# A nanobody against an actinomycete response regulator

The surface covered by this nanobody was a largely helical patch on a response regulator transcription factor from Actinomycetes. It brought together the beginning of the target chain, a helix end with its adjoining loop, and the last helix. Every structure and binding outcome below was computed, and none was measured.

Target sequence: MSSREELTDRELSILRALQGPATQREIGAALFLSINTVKAYNKSLYRKLGVASRHDAVTAARELGLI

Starting nanobody: QVQLVESGGGLVQAGGSLRLSCAVSGRTDSIAAVGWFRQAPGKEREFVATILWKSGLTLYADSVKGRFTISRDTAKNMVFLQMNSLKIEDTALYYCAVLERRRGVRMNEPEGYAYWGQGTQVTVSS

The two are predicted to dock like this:
């Protein structure tokens, strides 16, 4: 566990789901979130990681050891 | 445990080019990313570019996109910053820094980086 961890449990759940084939709508359905809420989490995740795409977010998260 | 030594700084005219090098040594097996940051007098240290060690994925500050290129040579444990079309505003002390696995999320902020070089000065004149 890193003392500099800034991802919430919800952000981490979404990040793990981004590894698979699910759309934002499907992720929302699985987590009981609206599509707009999922989009907001994705935007926050991408900003925190410094990336602009789902693929880069997953790549960075894996190399940083977050997932 | 990780040592970083920057080189390649100097005085250059606006519009010119310069290439910075960062030699990384010590225990390198936990490195996730190596980044370049810069600090001008009276300003806070700011992000320039970073590269993920294994994939080579690159991130750039908006102010340097299209002008600067970060690269790495994993066999030589070197990271480079090619700086083209230099502007007076690029004048700063440039640092390389290491972000370790499981030590942070934000690759574009200095707080997550645990190991830092002493910096190399870049001065751009008109």
């Amino acid at each position: 566990m890193s003392s500099r961890e800034e991802l919430t449990d919800r952000e981490l759940s979404i990040l793990r789901a981004l590894q698979g084939p699910a759309t934002q709508r499907e992720i929302g359905a699985a987590l009981f979130l609206s599509i707009n809420t999922v989009k907001a989490y994705n935007k926050s995740l991408y900003r925190k990681l410094g990336v602009a795409s789902r693929h880069d977010a997953v790549t960075a998260a894996r190399e940083l050891g977050l997932i | 445990q990780v040592q970083l030594v920057e080189s390649g700084g100097g005085l250059v005219q606006a519009g010119g080019s310069l290439r910075l090098s960062c030699a990384v040594s010590g225990r390198t097996d936990s490195i996730a990313a190596v980044g370049w940051f810069r600090q001008a007098p009276g300003k806070e240290r700011e992000f320039v570019a970073t590269i993920l060690w294994k994939s080579g994925l690159t991130l750039y500050a908006d102010s340097v996109k299209g002008r600067f290129t970060i690269s790495r040579d994993t066999a030589k444990n070197m990271v480079f910053l090619q700086m083209n079309s230099l502007k007076i505003e690029d004048t700063a002390l440039y640092y390389c820094a290491v972000l370790e696995r499981r030590r942070g999320v934000r690759m574009n902020e200095p707080e997550g980086y645990a190991y830092w070089g002493q910096g190399t000065q870049v001065t751009v004149s008109s």

Residues are numbered sequentially along each chain, without an antibody numbering scheme. Initially, the nanobody's CDR2 lay along the target's Asp56, Ala60 and Glu63, while CDR3 reached from Leu64 across to Glu6 and Lys48. Each variant was made from, and compared with, the best design so far, called the working design.

## 1. E100L

Glu100 in CDR3 had no lasting contact with the target. With leucine there, predicted binding was about the same, and the edit was dropped. Leu100 also stayed clear of the target, which probably explains why losing the charge mattered little.

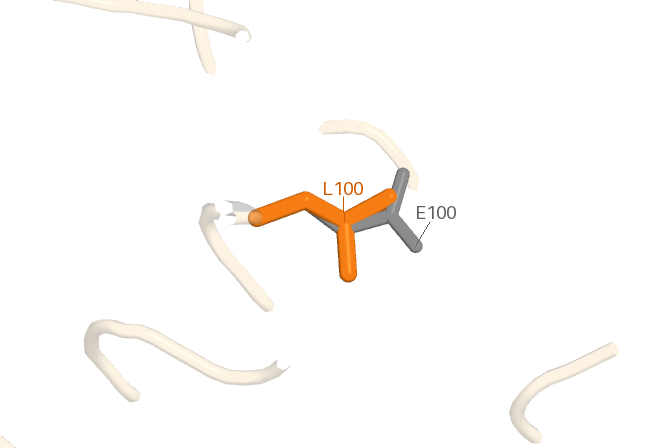
E100L, with no target residue near enough to draw; close-ups show old side chains in gray, new ones in orange and target residues in blue. Only one of the repeated predictions is pictured each time, with dashes for its possible hydrogen bonds; the text goes by what most predictions agree on, which may be fewer bonds.

## 2. P110A/G112K

Neither Pro110 nor Gly112, both in CDR3, touched the target consistently. Predicted binding was stronger, and this variant became the working design. Ala110 made no steady contact, but Lys112 formed a salt bridge with the target's Glu6. That charge pairing may have helped, although removing proline and glycine can also change a loop's preferred shape.

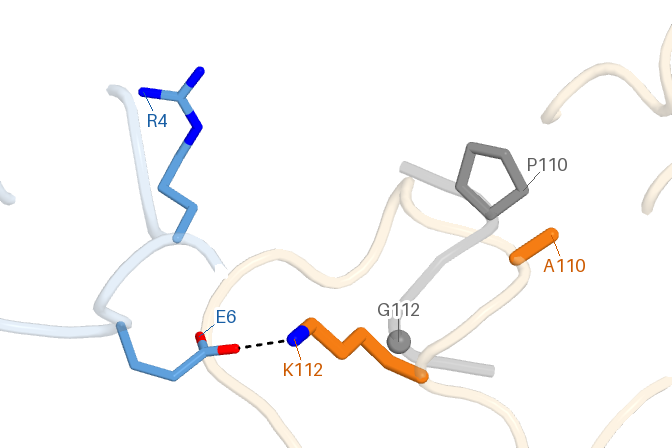
P110A/G112K, with the target's Arg4 and Glu6.

## 3. N108Y

Asn108 in CDR3 had no stable partner on the target. Tyrosine was expected to help, and it was carried forward. Tyr108 hydrogen-bonded to the backbone of the target's Arg47, suggesting that the longer side chain spanned a gap that asparagine could not.

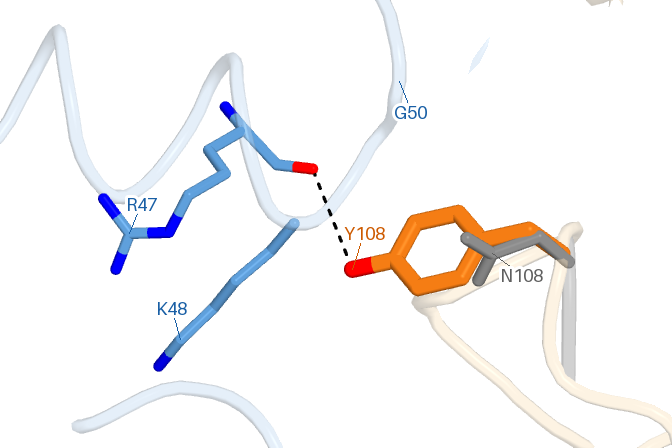
N108Y, with the target's Arg47, Lys48 and Gly50.

## 4. L52I

Leu52 in CDR2 rested against the target's Ala60 and Glu63. The isoleucine variant was predicted to bind far worse and was discarded. It could not be placed reliably on the target. Isoleucine matches leucine in size but branches nearer the backbone, so shape probably mattered here.

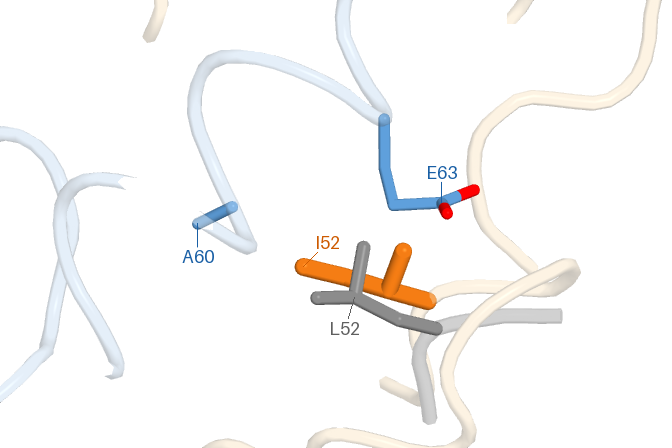
L52I, with the target's Ala60 and Glu63.

## 5. S55A/R102K

Ser55 in CDR2 hydrogen-bonded to the target's Glu63 through both backbone and side chain. Arg102 in CDR3 shared a backbone hydrogen bond with the target's Leu64 and leaned on Gly65.

Predicted binding was much weaker, so neither edit was kept. Lys102 preserved those contacts and added a backbone bond to the target's Ser3, whereas Ala55 retained only its backbone bond. The missing hydroxyl was the likelier cause, though the edits were not separated.

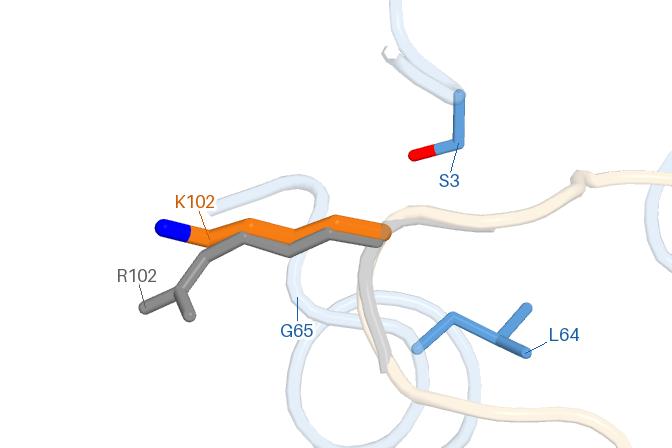
R102K, with the target's Ser3, Leu64 and Gly65.

## 6. R102Q/E109T

Arg102 adjoined the target's Leu64 and Gly65, while Glu109 in CDR3 sat near the similarly charged Glu6. The pair was expected to hurt and was set aside. Gln102 kept arginine's contacts and gained a backbone bond to the target's Ser3, and Thr109 removed the apparent repulsion. These contacts did not explain the decline.

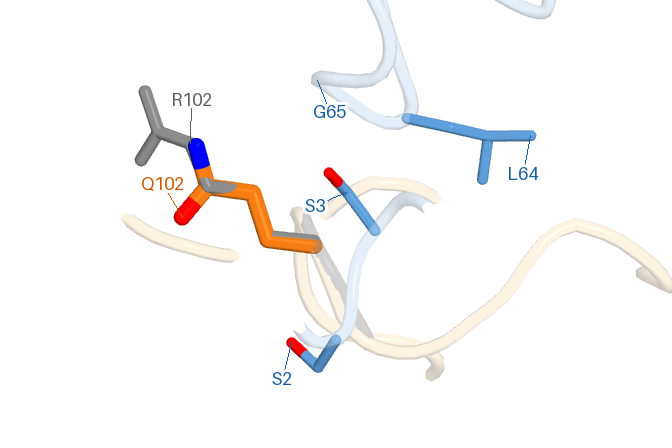
R102Q, with the target's Ser2, Ser3, Leu64 and Gly65.

## 7. R101V/M107P

In CDR3, Arg101 now only grazed the target from Arg62 to Gly65, and Met107 lay against Leu64. This variant was predicted to bind much worse and was dropped. No dependable arrangement of the complex emerged. Proline may have distorted the loop, but valine could also have contributed.

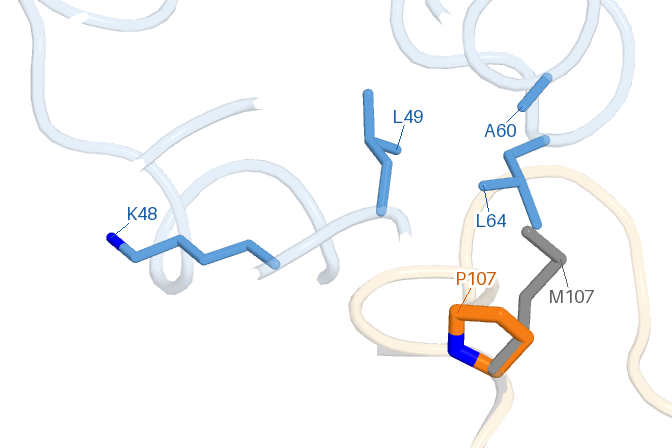
M107P laid onto the earlier design's pose, with the target's Lys48, Leu49, Ala60 and Leu64.

## 8. L52A

This edit shortened Leu52, the CDR2 side chain touching the target's Ala60 and Glu63. Alanine was expected to hurt greatly, and leucine stayed. The variant's position on the target was uncertain. A lone methyl group probably could not fill the space that leucine occupied.

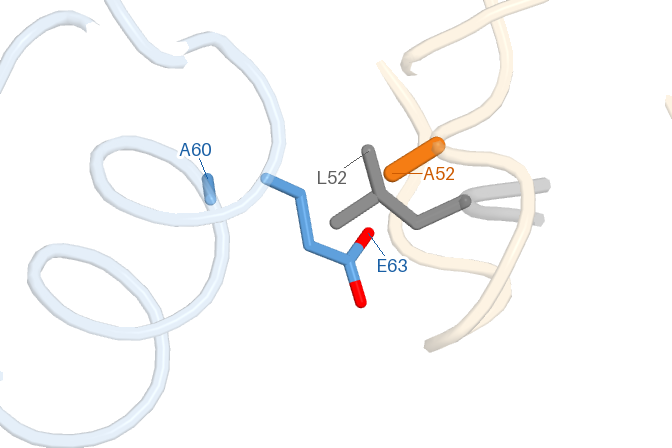
L52A, with the target's Ala60 and Glu63.

## 9. S55T

Ser55 supplied backbone and side-chain hydrogen bonds to the target's Glu63. With threonine, predicted binding was weaker, so serine remained. Thr55 kept both bonds and additionally pressed against the target's Thr59 and Glu63. A hydroxyl alone was apparently insufficient, perhaps because the added methyl crowded the site.

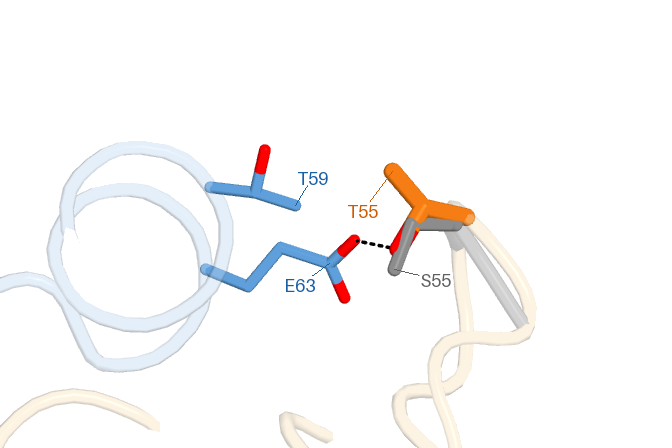
S55T, with the target's Thr59 and Glu63.

## 10. R106D

Arg106 in CDR3 formed a salt bridge with the target's Glu6 and lay against Lys48, despite sharing its positive charge. Aspartate made predicted binding far weaker and was rejected. The complex had no trustworthy pose. Although an acid might have suited Lys48, it presumably repelled Glu6 and lacked arginine's reach.

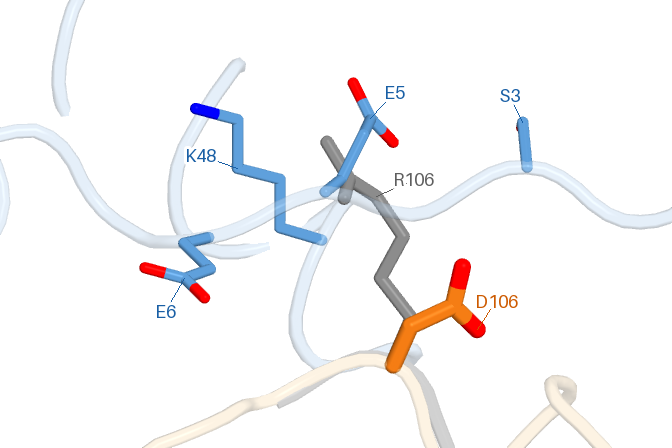
R106D, with the target's Ser3, Glu5, Glu6 and Lys48.

## 11. R102G/K112V

Arg102 contacted the target's Leu64 and Gly65, and Lys112 paired with Glu6. Predicted binding was essentially unchanged, and the working design stood. Gly102 kept the backbone bond to Leu64, while Val112 had no steady contact. Unless the edits offset each other, neither original side chain was essential, which cast doubt on the salt bridge as the source of variant 2's gain.

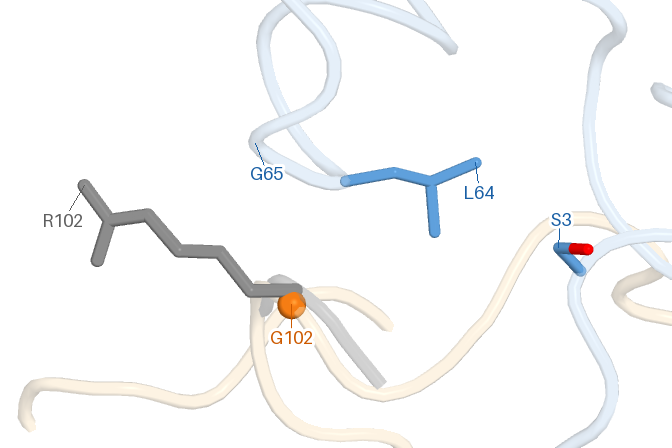
R102G, with the target's Ser3, Leu64 and Gly65.

## 12. L99R

Leu99 in CDR3 made a nonpolar contact with the target's Leu64. The arginine variant was predicted to bind worse and was not retained. Arg99 still touched Leu64, but the nanobody's Ala32 in CDR1 no longer did. The long, charged side chain may have disturbed their packing.

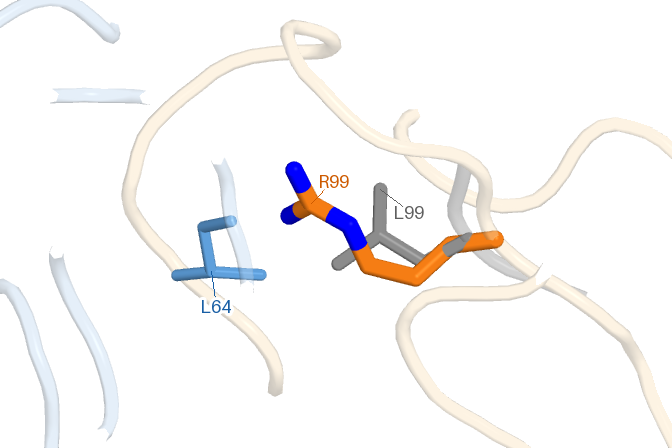
L99R, with the target's Leu64.

## 13. L52F/R101I

Leu52 met the target's Ala60 and Glu63, while Arg101 brushed Arg62 through Gly65. Together, the edits were expected to hurt severely, and both were discarded. Phe52 kept leucine's contacts and also reached Leu64, whereas Ile101 skimmed Glu63 through Gly65. An oversized ring would fit the earlier sensitivity at position 52, but losing Arg101 could also have mattered.

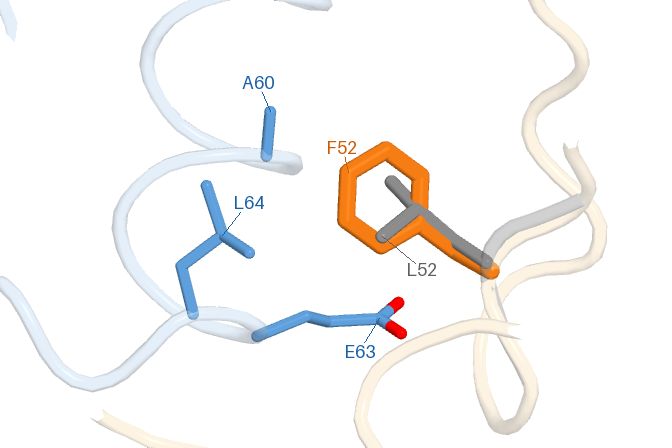
L52F, with the target's Ala60, Glu63 and Leu64.

## 14. R103Y/M107R

Arg103 in CDR3 had no persistent target contact, and Met107 touched the target's Leu64. This variant was predicted to bind better and became the working design.

Tyr103 only brushed the target's Ser3. Arg107 maintained the Leu64 contact and added a hydrogen bond to the target's Leu49 backbone. The nanobody's Leu52, Arg106 and Tyr108 gained packing against Leu64, Glu6 and Lys48, respectively, while its Leu99 lost Leu64 and its Val105 lost Leu7. Arginine's nonpolar stem and polar tip offered a plausible explanation, but neither edit was tested alone.

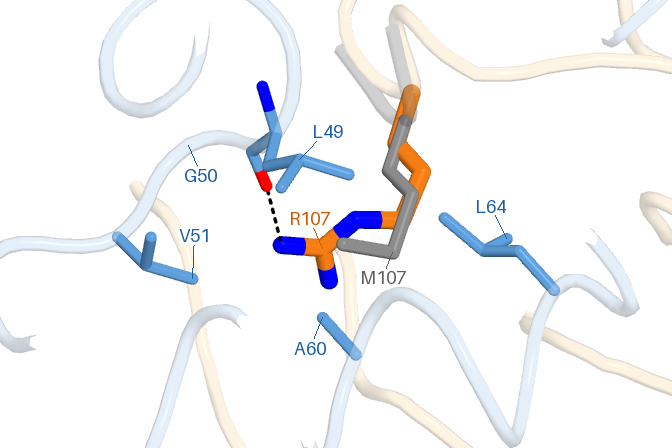
M107R, with the target's Leu49, Gly50, Val51, Ala60 and Leu64.

## 15. V105H/R106H

Val105 in CDR3 nestled among the target's Ser3, Glu6, Lys48, Leu49 and Leu66. Arg106 lay against Glu6 and Lys48 and salt-bridged to Glu6, to which both residues also made backbone hydrogen bonds.

Predicted binding was far weaker, and the pair was dropped. His105 retained only Leu66, and His106 scarcely reached Glu6. The nanobody shifted, gaining a backbone bond from its Gly104 to the target's Leu64 but losing contacts made by its Ala32, Leu59 and Arg102. Histidine probably reproduced neither valine's compact fit nor arginine's charge.

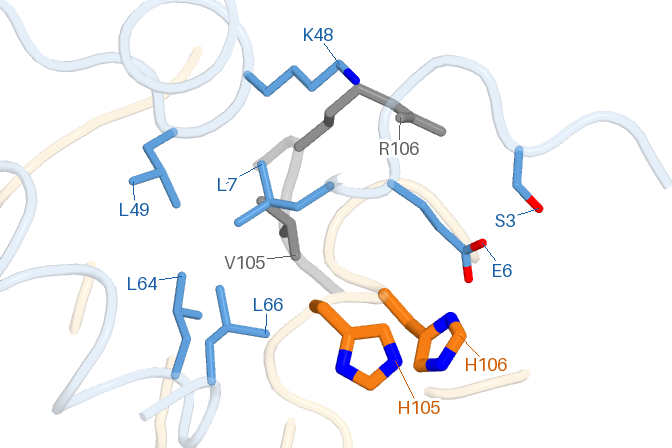
V105H/R106H, with the target's Ser3, Glu6, Leu7, Lys48, Leu49, Leu64 and Leu66.

## 16. S30G/R102G

Ser30 in CDR1 had no regular target contact. Arg102 made backbone bonds to the target's Ser3 and Leu64, touched Gly65 and sat near the positive Arg4. The edits were expected to make little difference and were not adopted. Gly30 made no steady contact, and Gly102 kept both bonds, again suggesting that position 102 worked mainly through its backbone.

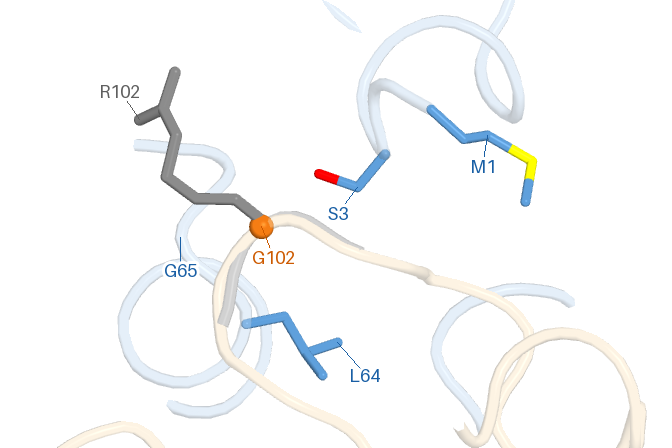
R102G, with the target's Met1, Ser3, Leu64 and Gly65.

## The final design

The best design was variant 14, carrying R103Y/M107R/N108Y/P110A/G112K. Its modelled interface was confident, and it was predicted to bind far better than the starting nanobody.

Final nanobody: QVQLVESGGGLVQAGGSLRLSCAVSGRTDSIAAVGWFRQAPGKEREFVATILWKSGLTLYADSVKGRFTISRDTAKNMVFLQMNSLKIEDTALYYCAVLERRYGVRRYEAEKYAYWGQGTQVTVSS

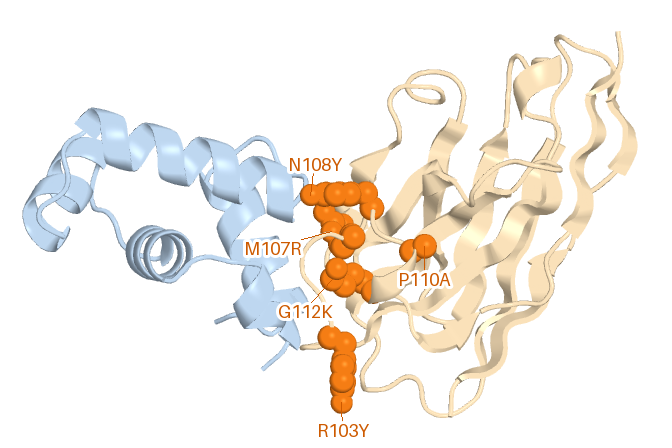
The final complex, with the target in pale blue, the nanobody in pale orange and side chains that differ from the start as orange spheres.

## What the predictions favored

Against the target's last helix, the predictions favored leucine at nanobody position 52 and a small hydroxyl-bearing serine at 55, facing Glu63. The target's Leu64 drew nonpolar contacts and a backbone bond from position 102, where glycine appeared tolerable.

Near the target's Glu6 and Lys48, they favored compact Val105 and long, positive Arg106. Tyrosine helped at 108, while Arg107 and Lys112 arrived in favorable pairs without individual proof.

The single edits to avoid were isoleucine or alanine at 52, threonine at 55, arginine at 99 and aspartate at 106. Alanine at 55, phenylalanine at 52, proline at 107, branched replacements for Arg101 and histidines at 105 and 106 were disfavored in combinations. Extra contacts alone did not ensure stronger predicted binding.